Substitutions in a nanobody directed at a glyoxalase-family protein

The target is a glyoxalase/bleomycin resistance protein/dioxygenase from Allomeiothermus silvanus. Its site consists of beta strands and neighbouring loops that mix charged and hydrophobic side chains. The binder is a nanobody of 114 residues. All structures and binding outcomes here are computed estimates, and none has been measured.

Target sequence: MNKYLSRVSLYTPDLEPALEFYRSLGLEPRRELPARKGHRAVELGFSGSPGQASSEAACLILHDDPRRQFTDLEIEVEDVRELYKTLKLNPAILWLELPGEGADGWQATLRGPDGNVLHIHSS

Starting binder sequence: DVQLQESGGGLVQAGGSLRLSCAASGSDEIFSYRGWWRQAPGKEREFVARISSDGRTMLADSVKGRFTISIDSAENTLALQMNRLKPEDTAVYYCFAIYRDAYWGQGTQVTVSS

Computed backbone of the complex, before any changes:
Amino acid sequence: MNKYLSRVSLYTPDLEPALEFYRSLGLEPRRELPARKGHRAVELGFSGSPGQASSEAACLILHDDPRRQFTDLEIEVEDVRELYKTLKLNPAILWLELPGEGADGWQATLRGPDGNVLHIHSS
Amino acid sequence: DVQLQESGGGLVQAGGSLRLSCAASGSDEIFSYRGWWRQAPGKEREFVARISSDGRTMLADSVKGRFTISIDSAENTLALQMNRLKPEDTAVYYCFAIYRDAYWGQGTQVTVSS
Repeated sequence: MNKYLSRVSLYTPDLEPALEFYRSLGLEPRRELPARKGHRAVELGFSGSPGQASSEAACLILHDDPRRQFTDLEIEVEDVRELYKTLKLNPAILWLELPGEGADGWQATLRGPDGNVLHIHSS
Repeated sequence: DVQLQESGGGLVQAGGSLRLSCAASGSDEIFSYRGWWRQAPGKEREFVARISSDGRTMLADSVKGRFTISIDSAENTLALQMNRLKPEDTAVYYCFAIYRDAYWGQGTQVTVSS
């Protein structure tokens, strides 16, 4: 299984100009997500490229909720449980959610040595 | 400081339903993920369900089709609707929320009698 960034969530104070900018980079709005407390979120992605499945393309979530100004990262890894076995030996990593088995695969959440939160999943 | 409080647990007969709720103090706090884990006596905690800030959900295979996770937008309260309960669902259910840290509730007992 290839490893890749699967989702990135970014804050913007002004959604319409930000959408214009990301569209100029080749990202296309795919859908508007349900609003929360009057704040919008839009999913963007690249058009499919030849020889690449659309499900493997990173998805950008752009939102205007000022209470969530930090970036959220989701990473597809080959095997969450094997990665956990390796990474649990590192005392600088804090496991916020241990590996859990969902119907569609495994997931976990960690805070890395630099304080950033990563959500990892595998099928 | 975020504090999570579960409610809605109790005793129910097999085949019945319960709805768990989880309220966060300082209700304006925003989380990347919220969800539920459970722990039966003598067992490790196991994942039940989660919902991301953009509405994506994941459920454990053992509860898919029976449980539904949701957020009440009016009250910003996490809920777990549990239908067709089985004795194997008996456990303490813990809600969690994650942003830069993980926050856990104190747990609520669910007991499913046969």

Numbering is sequential along each chain and follows no antibody scheme. In the starting model, the binder's three variable loops (CDR1 to CDR3) and part of its framework meet the site. Target strands supply Arg7, Glu74, Leu96, Glu97 and Arg111, among others, and target loops supply Arg36, Arg67, Arg68 and Phe70. Each trial alters the best binder so far, called the parent, and is compared with it.

Trial 1. The substitutions are Ile30 to Leu in CDR1 and Tyr99 to Met in CDR3. Ile30 rests against target Arg67 and Arg68, and Tyr99 against target Phe70. Once both are made, the binder is predicted to grip the target more loosely than the parent does. No reliable bound arrangement emerges, so the cause cannot be assigned to either position. The parent stays.

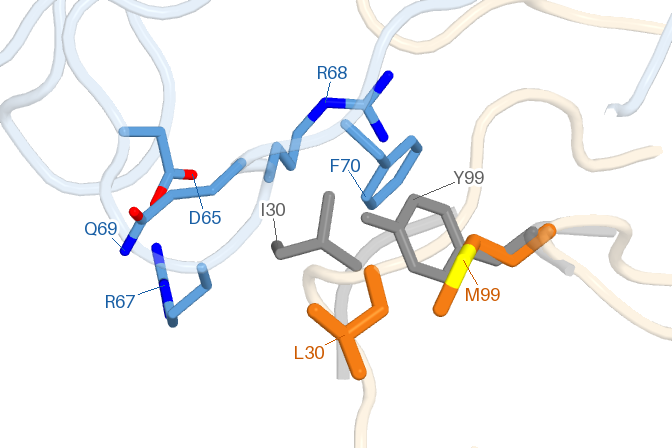
Ile30 to Leu and Tyr99 to Met near target Arg67, Arg68 and Phe70, with old side chains gray, new ones orange and target residues blue. Here and below, any dashes link polar atoms that lie close in one sampled model; a bond that most other predictions lack is treated as absent in the text.

Trial 2. Ala102 to Ser alters a CDR3 residue that touches target Leu96. The predicted effect on affinity is beneficial. Serine keeps that contact and adds a hydrogen bond to the Leu96 backbone, probably because its small hydroxyl reaches a polar partner without crowding the leucine. Elsewhere, target Arg36 trades a hydrogen bond with binder Asn76 for one with the backbone of binder Ser53. This variant becomes the parent.

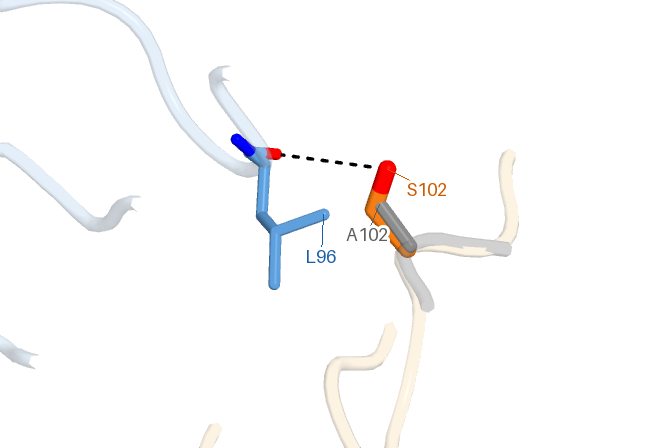
Ala102 to Ser beside target Leu96.

Trial 3. Tyr99 to Arg replaces the ring that lies against target Phe70. Under this substitution, predicted affinity goes down sharply, and the parent is kept. The model cannot place the variant with confidence. A plausible cause is the positive charge brought close to target Arg67 and Arg68.

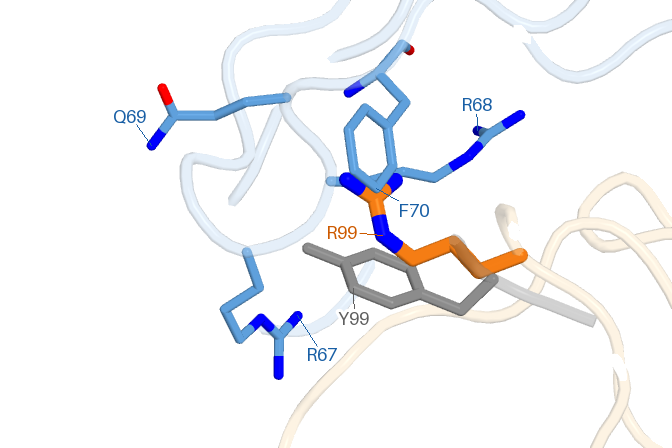
Tyr99 to Arg, overlaid on the parent's pose, with target Arg67, Arg68 and Phe70.

Trial 4. Phe96 to Glu changes a CDR3 residue whose ring leans on target Glu97. The variant is expected to hold the target far more loosely than the parent does, and it is dropped. Its bound position is uncertain, but exchanging a nonpolar contact for a negative charge next to another glutamate is likely to be costly.

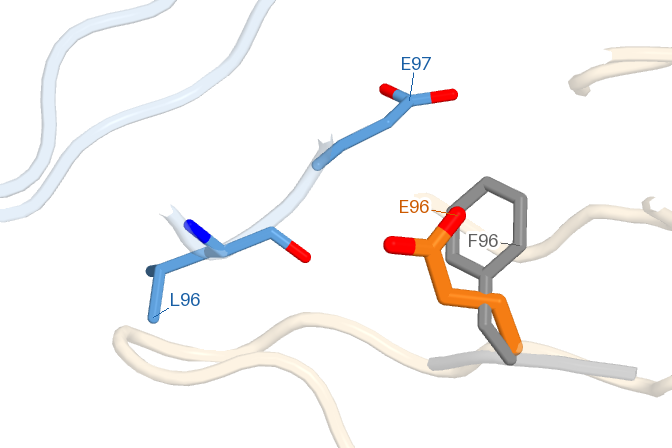
Phe96 to Glu, overlaid on the parent's pose, with target Leu96 and Glu97.

Trial 5. Leu59 to Val in CDR2 is combined with Tyr99 to Arg. Leu59 forms a backbone-to-backbone hydrogen bond with target Ala103, and Tyr99 contacts target Phe70. The predicted effect on affinity is strongly detrimental, so the parent stays. No dependable complex is obtained. Arg99 alone has a similar result, which leaves the effect of valine unknown.

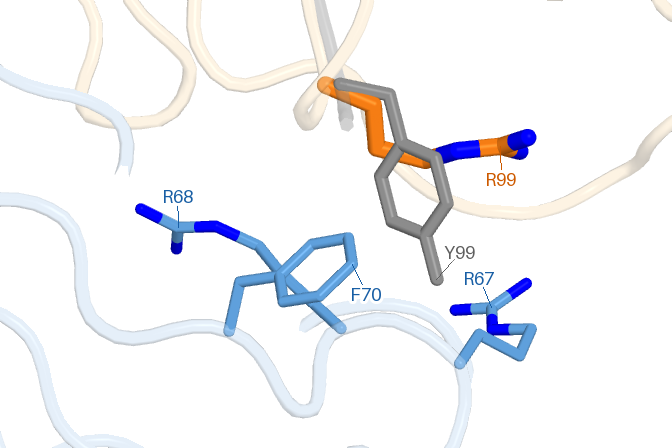
Tyr99 to Arg, overlaid on the parent's pose, near target Arg67, Arg68 and Phe70.

Trial 6. Phe96 to Trp and Ile98 to Tyr enlarge two CDR3 side chains. Phe96 touches target Glu97, while Ile98 sits against target Leu96 and Thr109. With the pair, computed affinity falls steeply, and neither is kept. The variant has no well-defined placement. The larger rings may crowd the target's strands, although their effects cannot be separated.

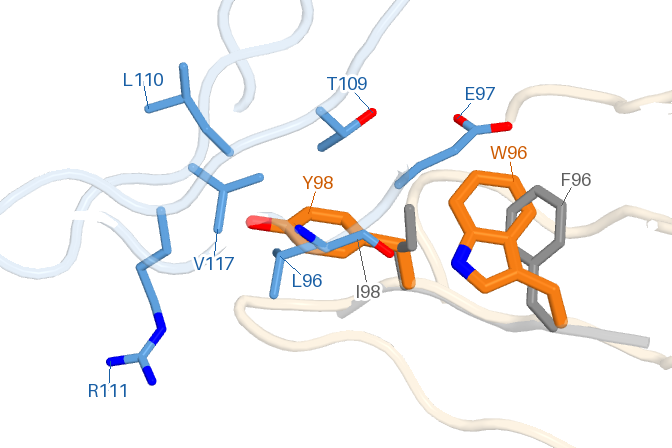
Phe96 to Trp and Ile98 to Tyr, overlaid on the parent's pose, with target Leu96, Glu97 and Thr109.

Trial 7. Ser52 to Arg in CDR2 accompanies Arg100 to Asp in CDR3. Ser52 has no persistent target contact, and the backbone of Arg100 hydrogen-bonds to target Arg111. Once both are made, the modelled grip is much looser than the parent's, and the parent stands. The model settles on no convincing complex. The earlier contacts do not explain the loss, since aspartate could in principle make the same backbone bond.

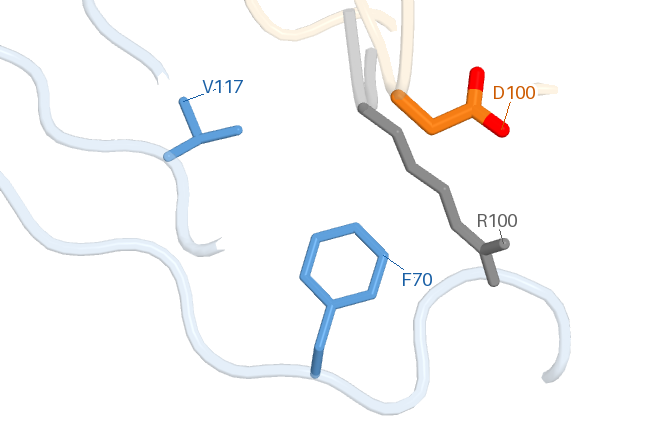
Arg100 to Asp near target Phe70 and Val117.

Trial 8. Ile98 to Tyr is paired with Arg100 to Ser. The isoleucine contacts target Leu96 and Thr109, and the arginine bonds through its backbone to target Arg111. The expected effect on affinity is severely detrimental, and the pair is discarded. Again the binder cannot be positioned reliably. Tyr98, shared with trial 6, is a suspect, but the serine may also contribute.

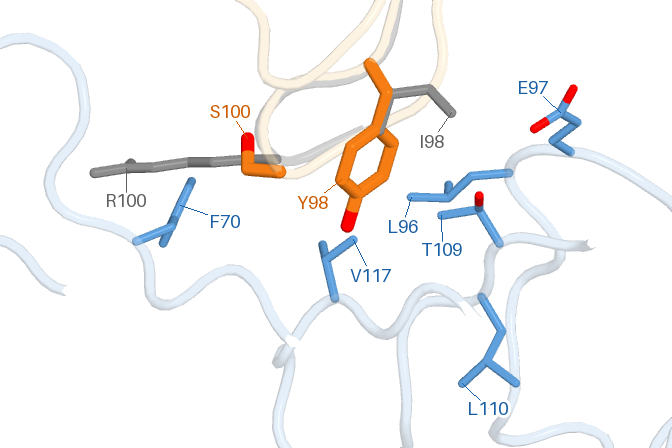
Ile98 to Tyr and Arg100 to Ser, overlaid on the parent's pose, with target Phe70, Leu96 and Thr109.

Trial 9. Ile98 to Val shortens by one carbon the side chain lying against target Leu96 and Thr109. Under this substitution, predicted affinity goes down sharply, so isoleucine remains. No trustworthy bound structure results. Such a large response to a small change suggests that this patch needs a close hydrophobic fit.

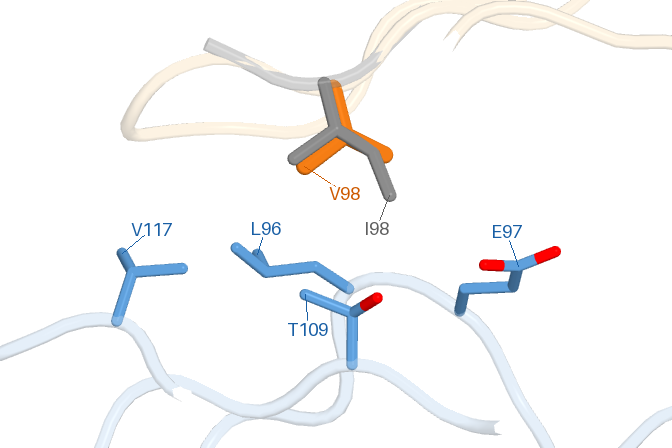
Ile98 to Val with target Leu96, Glu97, Thr109 and Val117.

Trial 10. Asp28 to Tyr in CDR1 is made together with Ile98 to Phe. Asp28 only grazes target Arg67, whereas Ile98 fits against target Leu96 and Thr109. The variant is predicted to grip far more loosely than the parent, which is retained. Its binding geometry is unresolved. The result is consistent with a strict shape requirement at position 98, though Tyr28 is not tested alone.

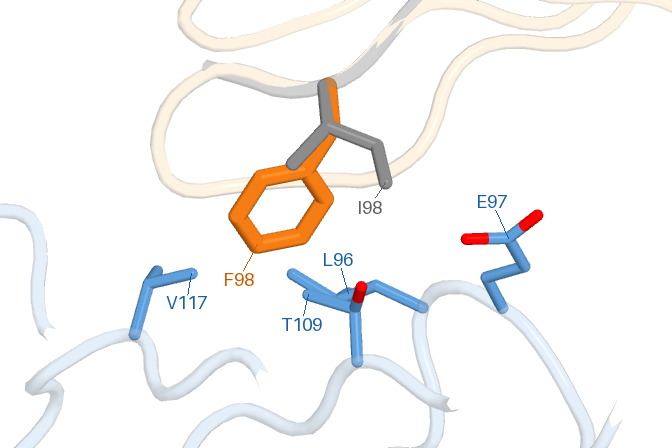
Ile98 to Phe, overlaid on the parent's pose, with target Leu96 and Thr109.

Trial 11. Asp101 to Ser replaces the CDR3 residue that forms a salt bridge with target Arg111. The computed effect on affinity is strongly detrimental, and aspartate stays. The model offers no secure placement. Serine is shorter and uncharged, so losing the ion pair is the likely reason.

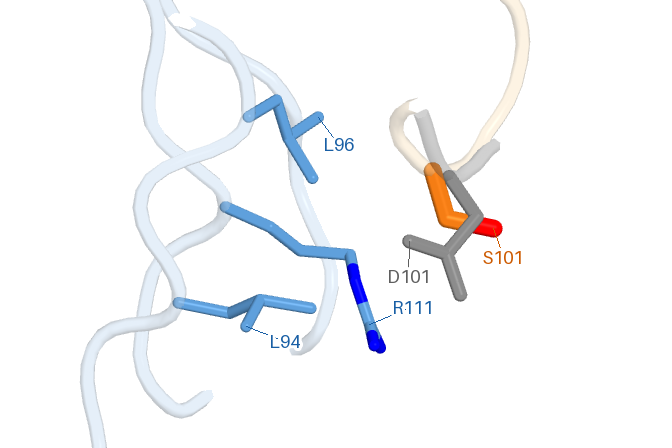
Asp101 to Ser, overlaid on the parent's pose, with target Leu94, Leu96 and Arg111.

Trial 12. Ser32 to Gln lengthens a CDR1 residue that hydrogen-bonds to target Asp72. With this substitution, expected affinity drops steeply, and the parent is unchanged. The bound arrangement is uncertain. Glutamine can also donate hydrogen bonds, so its length may be the difficulty.

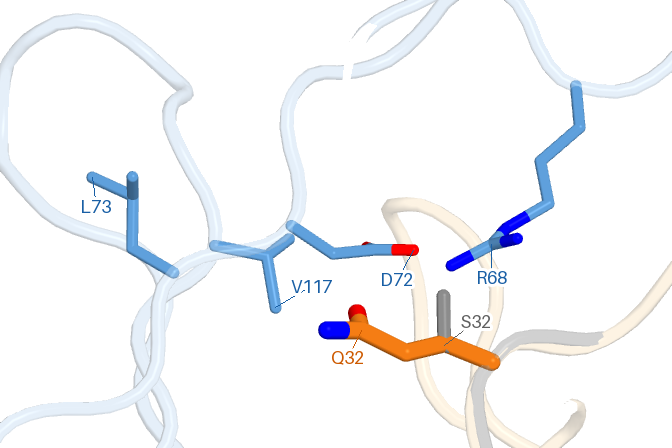
Ser32 to Gln, overlaid on the parent's pose, with target Arg68 and Asp72.

Trial 13. Ile30 to Asp is combined with Met58 to Trp in CDR2. Ile30 touches target Arg67 and Arg68, and Met58 touches target Gly102 and Gln107. Once both are made, the binder is predicted to grip more tightly than the parent does. Asp30 lies against target Arg36 and Arg68, whose positive charges may outweigh repulsion from nearby target Asp65. Trp58 keeps only the Gln107 contact. Target Arg68 also gains a hydrogen bond with binder Ser32 and a contact with binder Tyr99. Neither substitution can be credited alone, and both pass into the new parent.

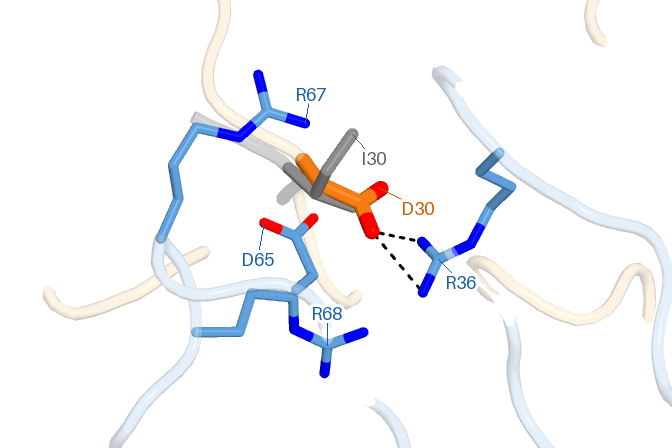
Ile30 to Asp among target Arg36, Asp65, Arg67 and Arg68.

Trial 14. Arg56 to Trp alters a CDR2 residue that forms a salt bridge with target Glu74 and lies against target Arg7 despite their like charges. The predicted effect on affinity is strongly detrimental, so the parent stays. Tryptophan keeps the Arg7 contact but cannot pair with Glu74, which probably costs more than removing the repulsion gains. Elsewhere, binder Asp30 gains a salt bridge to target Arg67, while binder Asp28 loses one to target Lys37, and binder Ser32 and Tyr99 lose contacts with target Arg68.

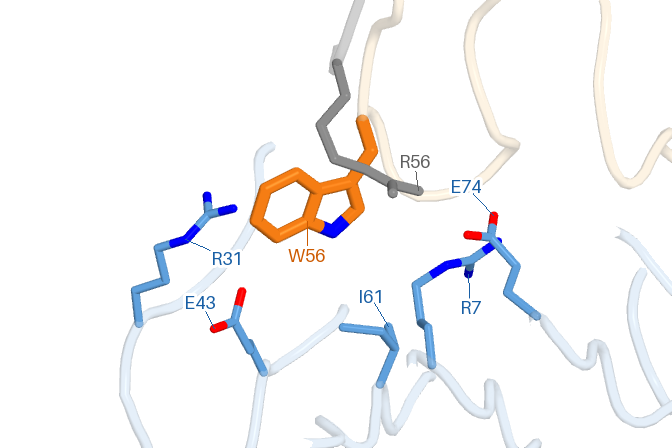
Arg56 to Trp with target Arg7, Glu43 and Glu74.

Trial 15. Tyr33 to Val in CDR1 is paired with Arg56 to Lys. Tyr33 hydrogen-bonds to target Glu74 and touches target His119, while Arg56 pairs with Glu74 and touches target Arg7. Under the pair, computed affinity goes down sharply, and both are dropped. Valine keeps only the His119 contact and lysine only the salt bridge. Binder Arg50 and Trp58 also lose contacts with target Gln107. The missing bond from position 33 or the lost contact with Arg7 could each be responsible.

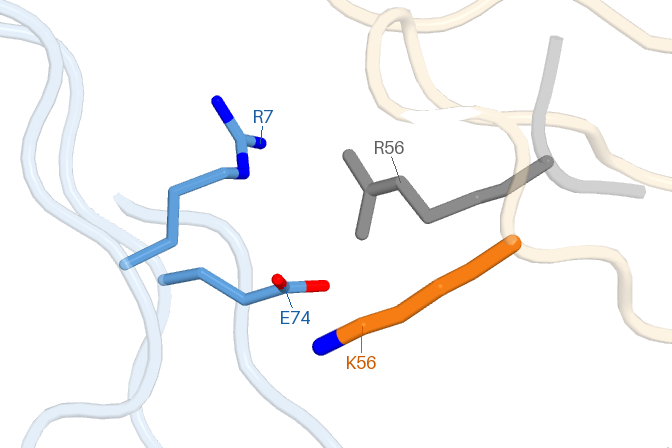
Arg56 to Lys with target Arg7 and Glu74.

Trial 16. Ser102 to Val replaces the residue that touches target Leu96 and hydrogen-bonds to its backbone. The variant is expected to hold the target more loosely than the parent does, and serine is kept. Valine preserves the contact but lacks the hydroxyl, and binder Arg50 shifts its hydrogen bond from target Gln107 to Thr109. Serine thus outperforms both alanine and valine in the predictions, which points to the value of its hydrogen bond.

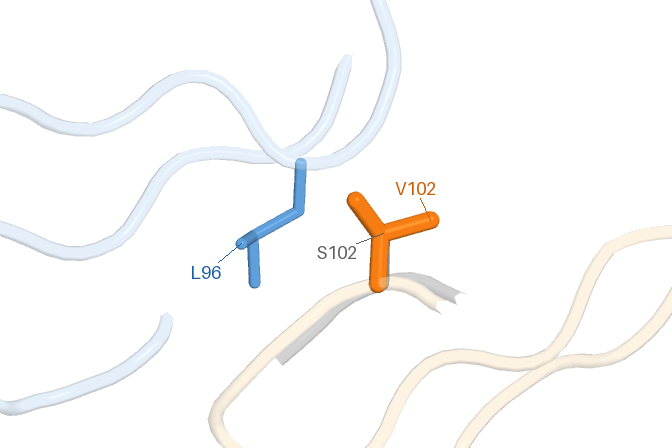
Ser102 to Val beside target Leu96.

Trial 17. Tyr33 to Arg changes the residue that hydrogen-bonds to target Glu74 and rests on target His119. The modelled effect on affinity is beneficial. Arginine keeps the His119 contact and forms a salt bridge with Glu74, so better charge pairing is the likely reason. Binder Asp30 gains a salt bridge to target Arg67, and binder Tyr99 moves a hydrogen bond from the target backbone at Arg67 to that at Gln69. Binder Ser32 loses its bonds to target Arg68 and Asp72. This variant becomes the parent.

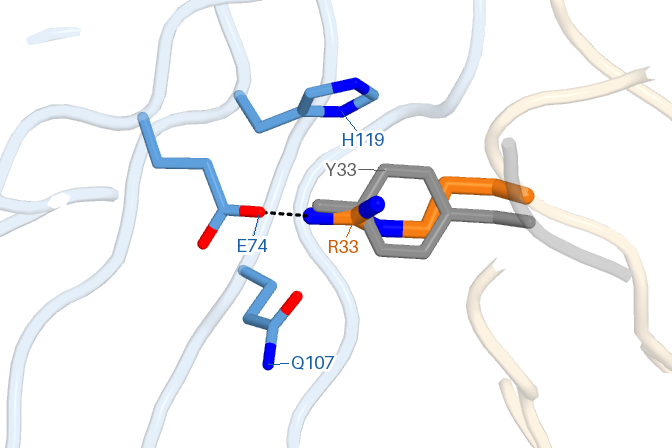
Tyr33 to Arg with target Glu74, Gln107 and His119.

Trial 18. The substitutions are Ser32 to Asn and Tyr99 to Asn. Ser32 now only brushes target Arg68, Asp72 and His119. Tyr99 lies against target Arg68 and Phe70 and hydrogen-bonds to the backbone of Gln69 and Phe70. Under the pair, predicted affinity holds roughly steady, and the parent stays. Asn32 bonds to Asp72 and touches Phe70, and binder Arg33 gains a salt bridge to Asp72. Asn99 keeps only the Phe70 contact, so gains and losses may cancel.

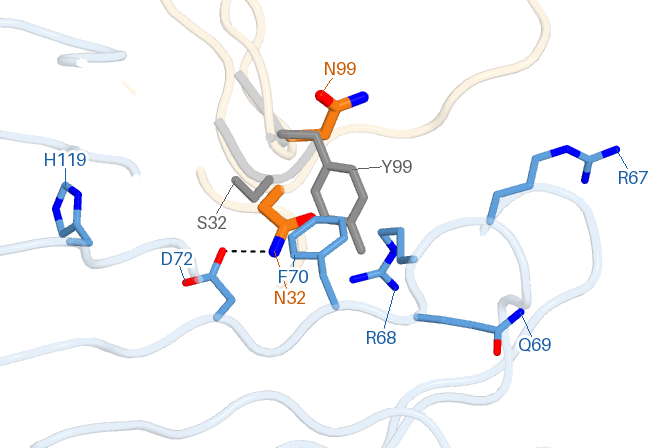
Ser32 to Asn and Tyr99 to Asn with target Arg68, Gln69, Phe70 and Asp72.

The best design overall is that of trial 17, which carries Ile30 to Asp, Tyr33 to Arg, Met58 to Trp and Ala102 to Ser. Its interface is modelled with confidence, and it is predicted to bind far better than the starting nanobody.

Final binder sequence: DVQLQESGGGLVQAGGSLRLSCAASGSDEDFSRRGWWRQAPGKEREFVARISSDGRTWLADSVKGRFTISIDSAENTLALQMNRLKPEDTAVYYCFAIYRDSYWGQGTQVTVSS

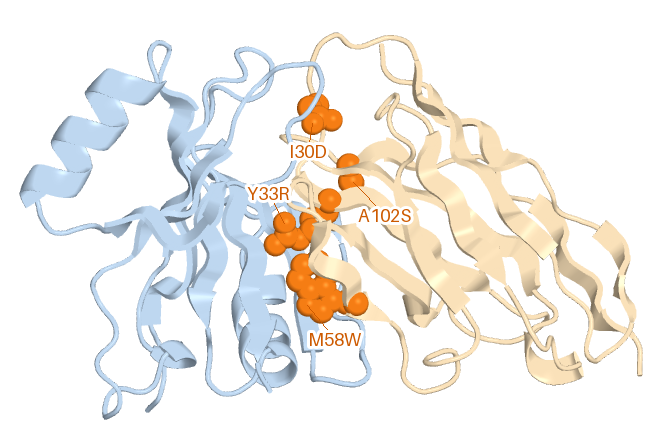
The final complex, with the target pale blue, the binder pale orange and side chains that differ from the start as orange spheres.

The predictions favor a binder that matches the target's charges patch by patch. Arginines at binder positions 33 and 56 suit target Glu74, and aspartate at 101 suits target Arg111. Aspartate at 30 pairs with target Arg36 and Arg67, although it is tested only alongside Trp58. In the final model, binder Trp37 and Arg50 also engage target Glu97, and binder Asp54 engages target Arg7, but these positions are never varied.

In CDR3, the predictions favor phenylalanine at 96 against target Glu97, isoleucine at 98 against target Leu96 and Thr109, and a small hydrogen-bonding serine at 102. Tyrosine at 99 suits the target loop around Phe70, though asparagine is tolerated there when position 32 is also asparagine. The changes to avoid, on these predictions, are a negative charge at 96, a positive charge at 99, a smaller or aromatic side chain at 98, glutamine at 32, and loss of the charge at 56 or 101.